Notebook: a nanobody against an OmpA-like domain protein

The most distinctive residue of this target site is a lysine on a strand, the only basic side chain in a patch that also holds several aspartates. The rest of the patch is small or polar, with one isoleucine for greasy contact. The target is the OmpA-like domain-containing protein of Mycobacterium heckeshornense, and the binder is a nanobody of 115 residues. Both chains are numbered sequentially from their first residue.

Target sequence: MPLPTTHVFHHPFQPHPRGHRTLKQGGLIHREHPTHITVNGYSDNTGDDAVNVSLSDNRANSVADFLIAKGVTGDRITAKGMGAANPVAGNDTPEGRARNRRVEIVVS
Starting binder sequence: QVQLQESGGGLVQPGGSLRLSCAASGSISSFWSLGWYRQPPGKQREWVATITRGGVISYADSVKGRFAISRDNAKNTVYLQMNDLKPEDTAVYYCNAKKGSAESWGQGTQVTVSS

Predicted structure:
């Protein structure tokens, strides 16, 4: 089995308004293979946990909807909001918070 | 966890129509994906249709143009309208709901298309 591949999409580059550029890296997803696509949404750490899970859920769902519109069958996708988990940058700066507001697409 | 219950299956002649319903025990509006699957006799379960919370719809190639998925959030119900039914549509049909990593499945309803 091939190793999982992760693609990262940040909040200002969410695919819904400009998704074609962000999906260029994921355009190798083959419809013939029983591959699974996990869409993990993330927030920064501002706000309470329940709000952050809901926000990140909506972010993941928007990307999942985009993938379905581009021909990925719905049975191949799991979308999940992770809230403020797994920061990739510090939350104490606006720049770090922007990097944390992201979606990761894992192809496995 | 939401409980799902399918209804509307039965015996129908080729070319006929059936409408399946999937009643949920709770709100379906928070699930990002609602769908239908089917298991033909002696075969693995296969995907039929998906409708997302955002209203994006997708179908398996074998049913496009003949089947229509819809939802009524106020009634917590998902529908599958099946037209121009063929013998190969014979299967147990299952309703599915996805939220995060969690999935809920119904018990299934039998659809038999035969002369």
């Amino acid at each position: 089995m091939p190793l999982p591949t992760t693609h990262v999409f940040h909040h200002p580059f969410q695919p819904h308004p400009r998704g074609h550029r962000t999906l260029k890296q994921g355009g190798l997803i083959h419809r013939e293979h029983p591959t699974h696509i996990t869409v993990n949404g993330y927030s920064d750490n501002t706000g309470d946990d329940a709000v952050n899970v809901s926000l990140s859920d909506n972010r993941a769902n928007s990307v999942a909807d985009f993938l379905i519109a581009k021909g990925v069958t719905g049975d191949r996708i799991t979308a999940k909001g992770m809230g403020a988990a797994n920061p990739v940058a510090g939350n104490d700066t606006p720049e770090g918070r922007a990097r944390n507001r992201r979606v990761e697409i894992v192809v496995s | 966890q939401v409980q799902l219950q399918e209804s509307g299956g039965g015996l129908v002649q080729p070319g006929g129509s059936l409408r399946l319903s999937c009643a949920a025990s709770g709100s379906i509006s928070s699930f990002w994906s609602l769908g239908w699957y089917r298991q033909p006799p002696g075969k693995q379960r296969e995907w039929v249709a998906t409708i997302t919370r955002g209203g994006v719809i997708s179908y398996a190639d074998s049913v496009k143009g003949r089947f229509a998925i819809s939802r009524d959030n106020a009634k917590n119900t998902v529908y599958l309208q099946m037209n121009d039914l063929k013998p190969e549509d014979t299967a147990v049909y299952y309703c599915n709901a996805k939220k995060g990593s969690a999935e809920s499945w119904g018990q299934g309803t039998q659809v038999t298309v035969s002369s």

The lysine is the target's Lys80, which follows Thr78 and Ala79 on the strand. Helical residues supply Asp57, Asn58, Asn61, Asp65, Ile68, Ala69, Gly74 and Asp75, and Thr73 lies in a loop. In the starting model, the binder's Trp32 in CDR1 packed against Asn61, Ala64, Ile68, Ile77 and Ala79 of the target. From CDR2, Thr52 hydrogen-bonded to Asp65, Arg53 to Asn58, and Val56 rested on Asp65 and Ile68. From CDR3, Lys98 reached the backbone of Gly74, while Gly100 paired backbone to backbone with Ala79. The framework residues Tyr37 and Trp47 lay against Asp75, with Trp47 also touching Thr73.

Structures and outcomes alike are computed, not measured: each change in binding reflects how a structure prediction model rated that variant's interface. Every step started from the best design so far, and its mutations were kept only if the variant was predicted to be better.

Step 1. Two CDR2 mutations were made together, Arg53Gln and Ser58Phe. Arg53 hydrogen-bonded to the target's Asn58, and Ser58 made only slight contact with Ile68 and Thr73. The pair was expected to reduce affinity severely, and the starting design stayed in place. The model no longer placed either new side chain reliably. Gln53 lacks arginine's charge and Phe58 is much bulkier than serine, so either could have done the harm; this step cannot separate them.

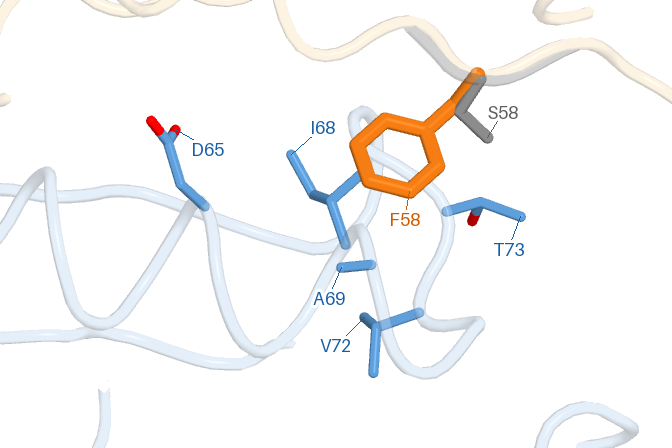
Ser58Phe laid onto the earlier design's pose, with the old side chain gray, the new one orange, and target residues Asp65, Ile68, Ala69, Val72 and Thr73 blue. The close-ups each come from a single predicted structure, whose polar contacts are dashed; the text goes by what most predictions agree on, which may be fewer bonds.

Step 2. The mutation was Lys98Glu in CDR3. The lysine side chain hydrogen-bonded to the backbone of the target's Gly74, next to Asp75. The variant came out far behind in the prediction, and Lys98 was retained. No dependable placement remained for Glu98. A likely reason is charge: glutamate puts a negative group where the target already has aspartates.

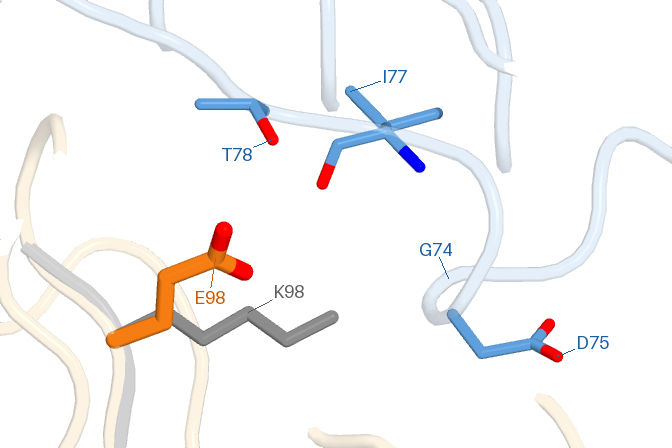
Lys98Glu laid onto the earlier design's pose, near target residues Gly74, Asp75, Ile77 and Thr78.

Step 3. Phe31Leu replaced an aromatic side chain in CDR1 with a smaller aliphatic one. Phe31 had no lasting contact with the target. This mutation came out clearly ahead in the prediction, and Leu31 was carried forward. Leu31 did not touch the target steadily either, so the contacts do not explain the gain.

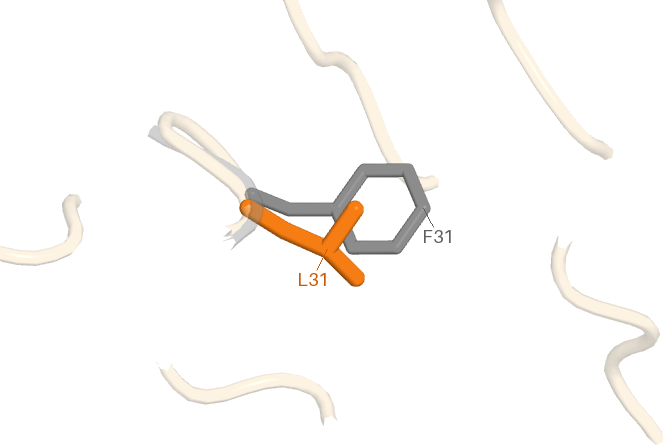
Phe31Leu in CDR1, where no target residue is close enough to be drawn.

Step 4. Leu34Met exchanged one hydrophobic CDR1 side chain for another. Leu34 made no steady contact with the target. Predicted affinity was essentially unchanged, and the best design so far kept Leu34. Met34 was equally remote from the target, which fits a neutral result for two side chains of similar character.

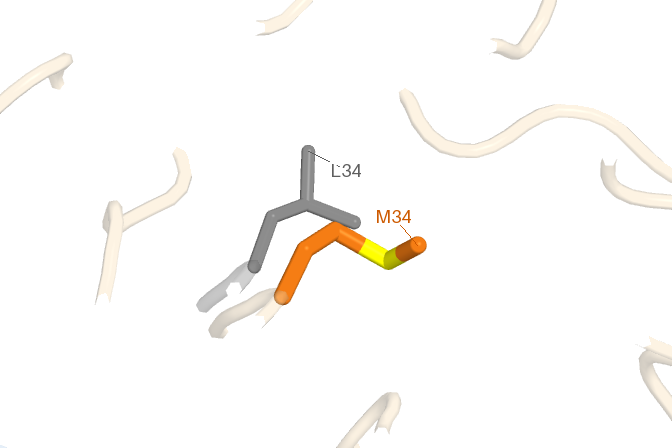
Leu34Met in CDR1, where no target residue is close enough to be drawn.

Step 5. Lys99Arg, in CDR3, kept the positive charge but changed the group that carries it. Lys99 had no steady partner on the target. The prediction put the variant level with the best design so far, so Lys99 stayed. Arg99 found no lasting contact in this setting, leaving the change little to act through.

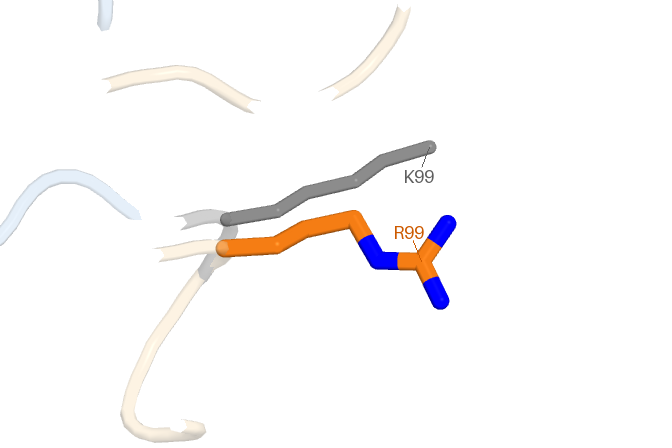
Lys99Arg in CDR3, where no target residue is close enough to be drawn.

Step 6. Lys99Arg returned, this time together with Ser101Asp, also in CDR3. Lys99 still lacked a steady contact, whereas Ser101 hydrogen-bonded to the target's Lys80. The double mutant was expected to enhance affinity plainly, and both mutations were carried forward. Asp101 formed a salt bridge with Lys80, and the binder's Ser58 gained a hydrogen bond to the backbone of Gly74, although Trp32 lost one to Asp65. Arg99 remained without a partner. Since Lys99Arg alone had been neutral, the opposite charges of Asp101 and Lys80 are the likelier source of the gain, though a joint effect cannot be excluded.

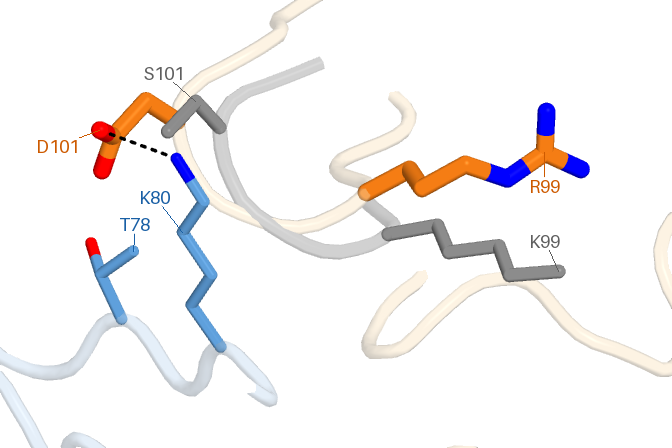
Ser101Asp and Lys99Arg in CDR3, with target residues Thr78 and Lys80.

Step 7. Gly54Leu gave a CDR2 glycine a branched hydrophobic side chain. Gly54 only grazed the target's Asp65. The change was expected to reduce affinity drastically, and Gly54 was kept. The model could not settle on a trustworthy position for Leu54. Its added bulk, greasy and beside a charged aspartate, probably suited this spot poorly.

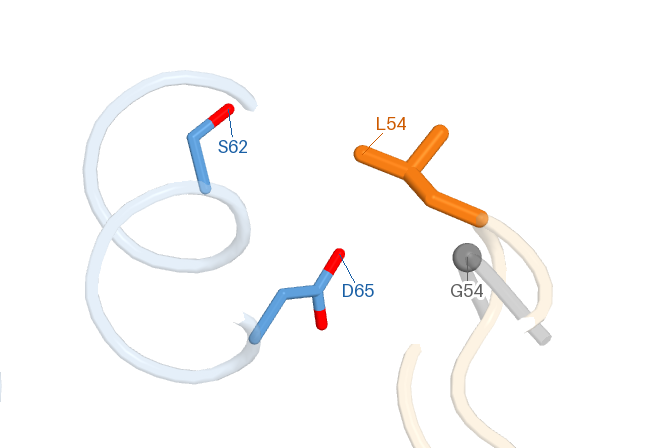
Gly54Leu in CDR2, with target residues Ser62 and Asp65.

Step 8. Trp32Tyr altered the CDR1 aromatic that packed on the target's Asn61, Ala64, Ile68 and Ala79. Tyrosine is smaller and carries a hydroxyl. The variant came out plainly ahead in the prediction, and Tyr32 joined the best design so far. Tyr32 itself held no steady contact. Instead, Arg99 now formed a salt bridge with Asp57, Gly100 paired backbone to backbone with Ala79, and Asp101 packed on Lys80. The smaller ring may have left room for these CDR3 contacts, which would offset the lost packing.

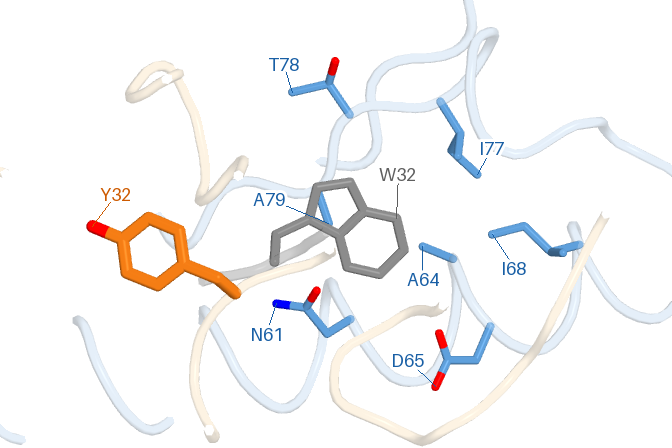
Trp32Tyr in CDR1, with target residues Asn61, Ala64, Asp65, Ile68, Ile77, Thr78 and Ala79.

Step 9. Arg53Lys tested another positive side chain in CDR2. In the best design so far, Arg53 bridged to the target's Asp57, hydrogen-bonded to Asn58 and packed on Asn61. Predicted affinity dropped sharply, and Arg53 stayed. Lys53 kept none of these contacts steadily. Positive charge alone was evidently not enough in the model; arginine's larger, flat charged group can serve several partners at once, which may be what this position needs.

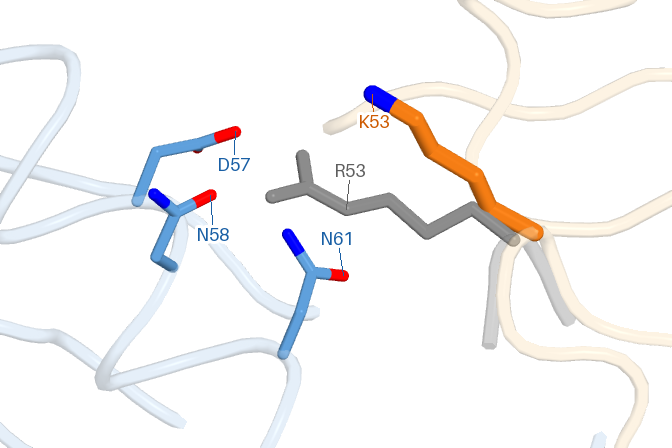
Arg53Lys in CDR2, with target residues Asp57, Asn58 and Asn61.

Step 10. Two CDR3 mutations, Arg99Lys and Asp101Ser, restored the starting residues at both positions. Arg99 held a salt bridge with the target's Asp57, and Asp101 both packed on and bridged to Lys80. Together they were expected to weaken binding greatly, so Arg99 and Asp101 were retained. Lys99 had no steady contact, Ser101 made only faint contact with Lys80, and Gly100 lost its backbone pairing with Ala79. The loss of two charge pairs is a reasonable explanation, but the step does not divide the blame between them.

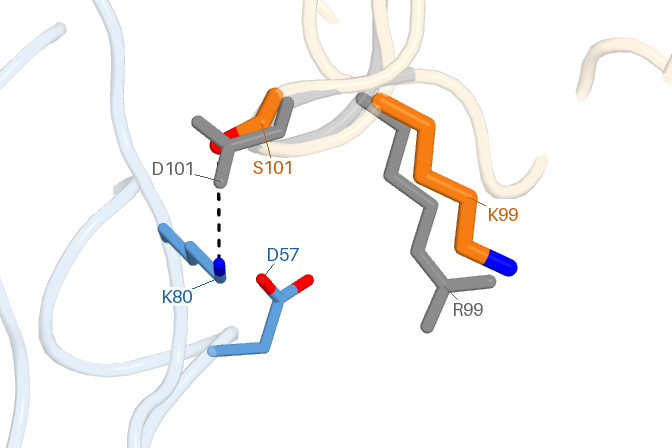
Asp101Ser and Arg99Lys in CDR3, with target residues Asp57 and Lys80.

Step 11. Tyr32His put a smaller, more polar ring into CDR1. Tyr32 had no steady contact with the target. The variant came out far behind in the prediction, leaving Tyr32 in place. Yet His32 did engage the target, packing on Ala79 and hydrogen-bonding to its backbone, and the framework's Tyr37 regained packing on Asp75. Lost in exchange were the Arg99 salt bridge with Asp57 and the Gly100 backbone pairing with Ala79. The new contacts were probably a poor trade for those two.

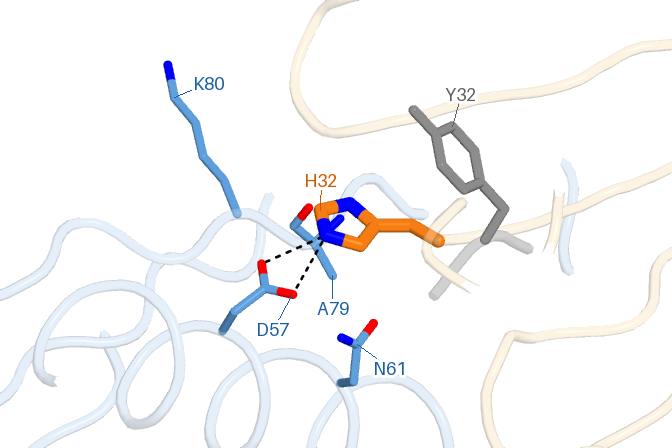
Tyr32His in CDR1, with target residues Asp57, Asn61, Ala79 and Lys80.

Step 12. Thr50Ser in CDR2 was combined with Gly100Phe in CDR3. Thr50 packed on the target's Gly74, and Gly100 paired backbone to backbone with Ala79. The combination was expected to cut affinity severely, and neither mutation was adopted. Both new residues lost a reliable placement. The large phenylalanine is the more drastic change, but this step alone cannot assign the damage.

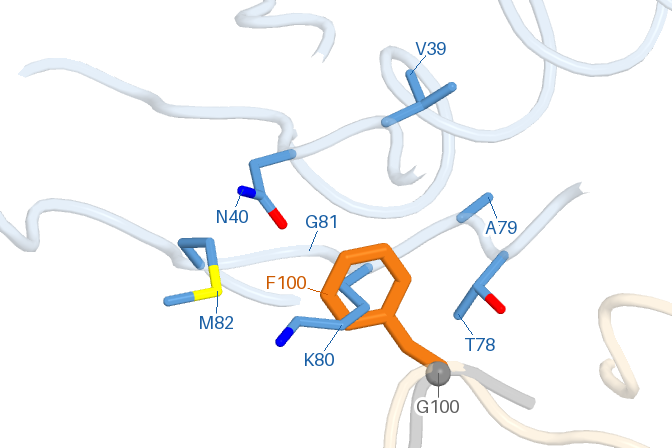
Gly100Phe laid onto the earlier design's pose, with target residues Val39, Asn40, Thr78, Ala79, Lys80, Gly81 and Met82.

Step 13. Gly100Phe was then made alone, with Thr50 unchanged. The glycine still had its backbone pairing with the target's Ala79. Again the prediction fell steeply, and Gly100 was kept. Phe100 had no position the model could support. The phenylalanine was therefore sufficient for a large loss, probably because its bulk does not fit where the backbone runs close to the strand; any effect of Thr50Ser remains unknown.

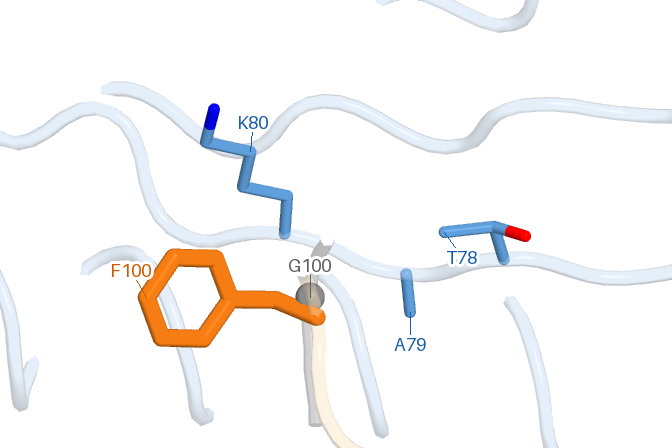
Gly100Phe in CDR3, with target residues Thr78, Ala79 and Lys80.

Step 14. Arg53Leu exchanged the CDR2 arginine for an uncharged, hydrophobic side chain. Arg53 was the residue joined to the target's Asp57 and Asn58 and packed on Asn61. The mutant was expected to bind far more weakly, and Arg53 remained. Leu53 merely brushed Asn61. Tyr32 now packed on Asn61 and Ala64 and hydrogen-bonded to Asp65, but Gly100 lost its pairing with Ala79. Leucine cannot answer the charge of Asp57, and the contacts gained by Tyr32 apparently did not compensate.

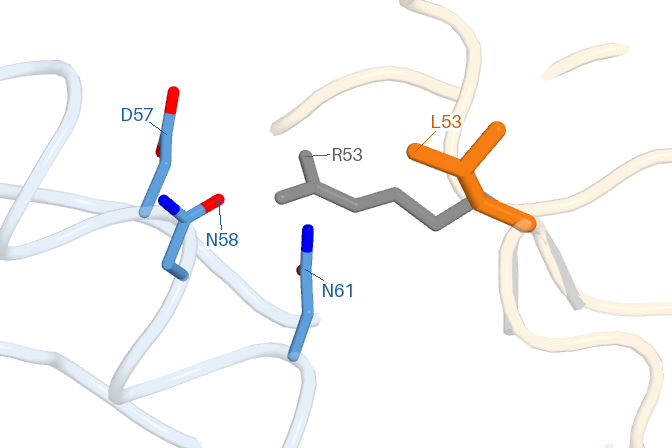
Arg53Leu in CDR2, with target residues Asp57, Asn58 and Asn61.

Step 15. Ser30Glu introduced a negative charge in CDR1. Ser30 made no steady contact with the target. The prediction barely distinguished the variant from the best design so far, and Ser30 stayed. Glu30 also lacked a lasting contact, so its charge probably had little influence from there.

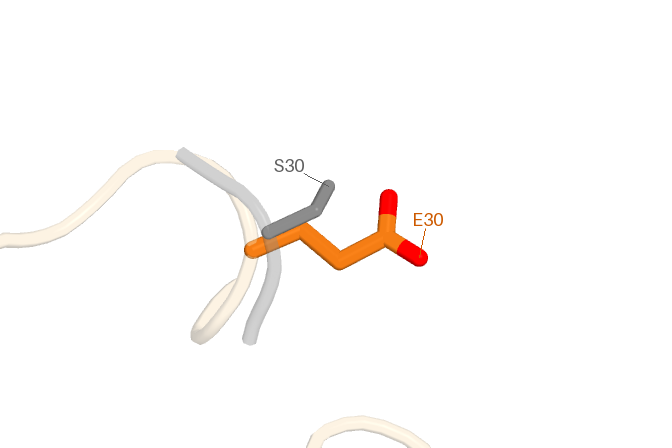
Ser30Glu in CDR1, where no target residue is close enough to be drawn.

Step 16. Two CDR2 mutations were paired, Thr50Leu and Ser58Asp. Thr50 packed on the target's Gly74, and the Ser58 side chain hydrogen-bonded to that glycine's backbone. The pair came out behind in the prediction, a plain loss though not among the largest, and both original residues were kept. Leu50 still packed on Gly74, but Asp58 lay against Ile68 instead of holding the backbone. Tyr32 gained contacts with Asn61, Ala64 and the backbone of Asp65, while Arg53 lost its salt bridge with Asp57 and its packing on Asn61. An acidic side chain against isoleucine is a poor match, but the two mutations were never separated.

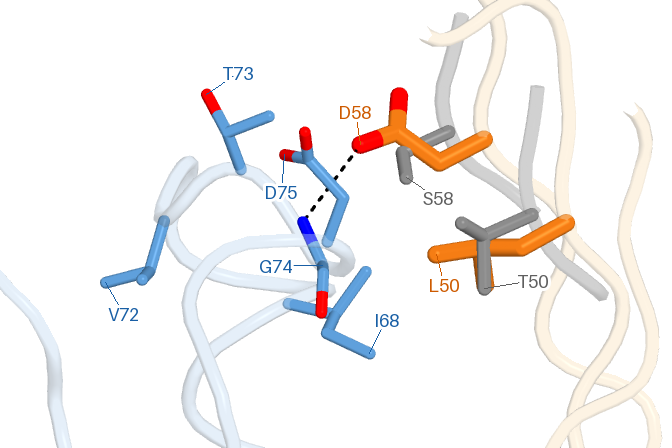
Ser58Asp and Thr50Leu in CDR2, with target residues Ile68, Val72, Thr73, Gly74 and Asp75.

Step 17. Arg53Leu reappeared beside Gly54His in CDR2. Arg53 carried its usual contacts with the target's Asp57, Asn58 and Asn61, while Gly54 only skimmed Asp65. Affinity was expected to fall heavily, and neither mutation was kept. Leu53 packed on Asn61, and His54 packed on Asn61 and Asp65 with a hydrogen bond to the latter. Because Arg53Leu alone had already caused a large loss, the missing charge probably matters here too; the added histidine contacts did not rescue the design.

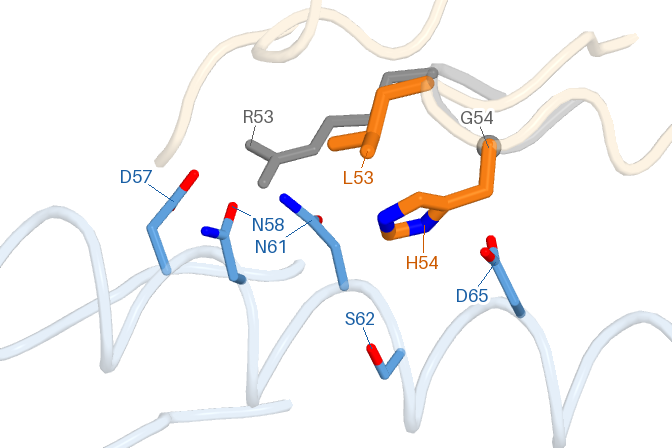
Arg53Leu and Gly54His in CDR2, with target residues Asp57, Asn58, Asn61, Ser62 and Asp65.

Step 18. Val56His in CDR2 was joined to Gly100Trp in CDR3. Val56 packed on the target's Asp65 and Ile68, and Gly100 paired with the backbone of Ala79. The double mutant came out very far behind in the prediction, so Val56 and Gly100 stayed. Neither replacement had a dependable placement. Tryptophan is even larger than the phenylalanine that failed alone at position 100, so its size is a likely contributor, but the effect of Val56His was not isolated.

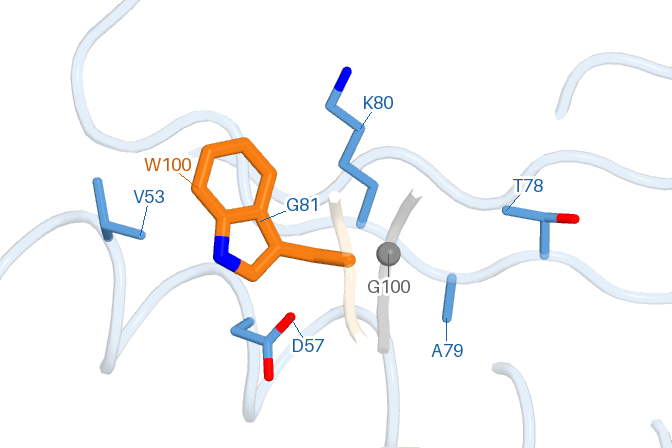
Gly100Trp in CDR3, with target residues Val53, Asp57, Thr78, Ala79, Lys80 and Gly81.

Step 19. Arg53Ser cut the CDR2 arginine down to a short polar side chain. Arg53 still linked the binder to the target's Asp57, Asn58 and Asn61. Predicted affinity collapsed, and Arg53 was retained. Ser53 had no credible placement. Serine can form hydrogen bonds, but it has neither the charge nor the length of arginine, which probably explains the loss.

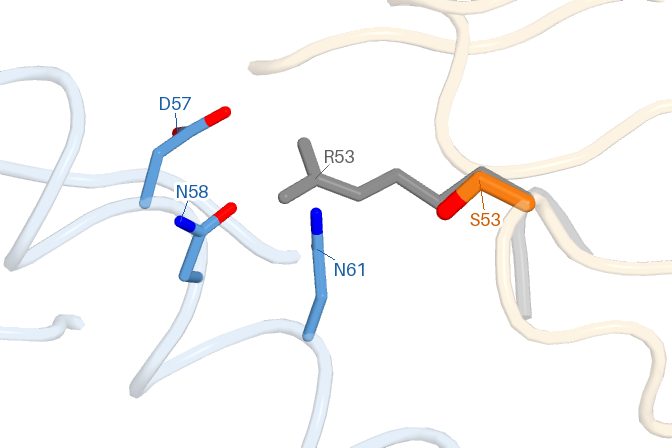
Arg53Ser in CDR2, with target residues Asp57, Asn58 and Asn61.

The best design overall was the one reached at step 8. It differs from the start by Phe31Leu, Trp32Tyr, Lys99Arg and Ser101Asp, and is predicted to bind far better, with moderate confidence in its modelled interface.

Final binder sequence: QVQLQESGGGLVQPGGSLRLSCAASGSISSLYSLGWYRQPPGKQREWVATITRGGVISYADSVKGRFAISRDNAKNTVYLQMNDLKPEDTAVYYCNAKRGDAESWGQGTQVTVSS

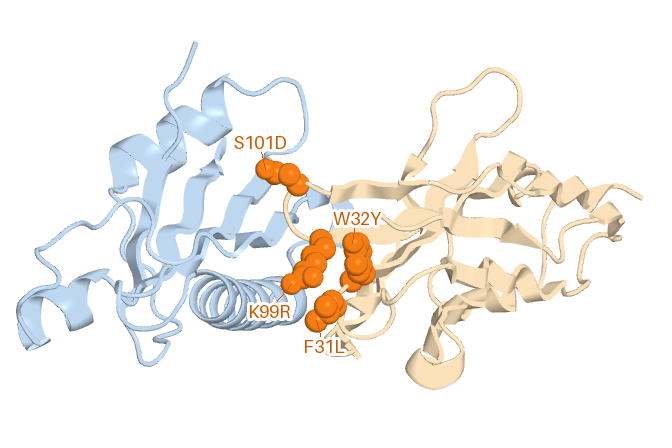
The whole final complex, with the target pale blue, the binder pale orange, and the side chains that differ from the start shown as orange spheres.

What this target wants from a binder, as far as the predictions show, is matched charge at two points and a slim backbone contact between them. Position 53 favors arginine, facing the target's Asp57, Asn58 and Asn61. Lysine, leucine and serine each failed there alone, so neither charge nor size by itself seems sufficient. In CDR3, the predictions favor Arg99 toward Asp57 and Asp101 toward Lys80, although their separate shares are unsettled. Lys99Arg was neutral before the other changes were in place.

Glycine is favored at position 100, where it pairs with the backbone of Ala79, and bulky aromatics are best avoided. Glycine also looks preferable at 54: leucine failed alone, while histidine was tried only beside a harmful mutation. At position 32, tyrosine was favored over both tryptophan and histidine, even without a steady contact of its own. An added contact is therefore no gain if it comes with the loss of the CDR3 pairings.

An acidic residue at 98 is best avoided. Small polar Thr50 and Ser58, beside Gly74, and hydrophobic Val56, against Ile68 and Asp65, remain the safer choices, but their replacements were tested only in combinations. Thr52, bonded to Asp65, and Trp47, against Thr73 and Asp75, also belong to the modelled interface and were never varied. Leu31 was favored for reasons the contacts do not reveal, while the single changes tried at 30 and 34 made little difference.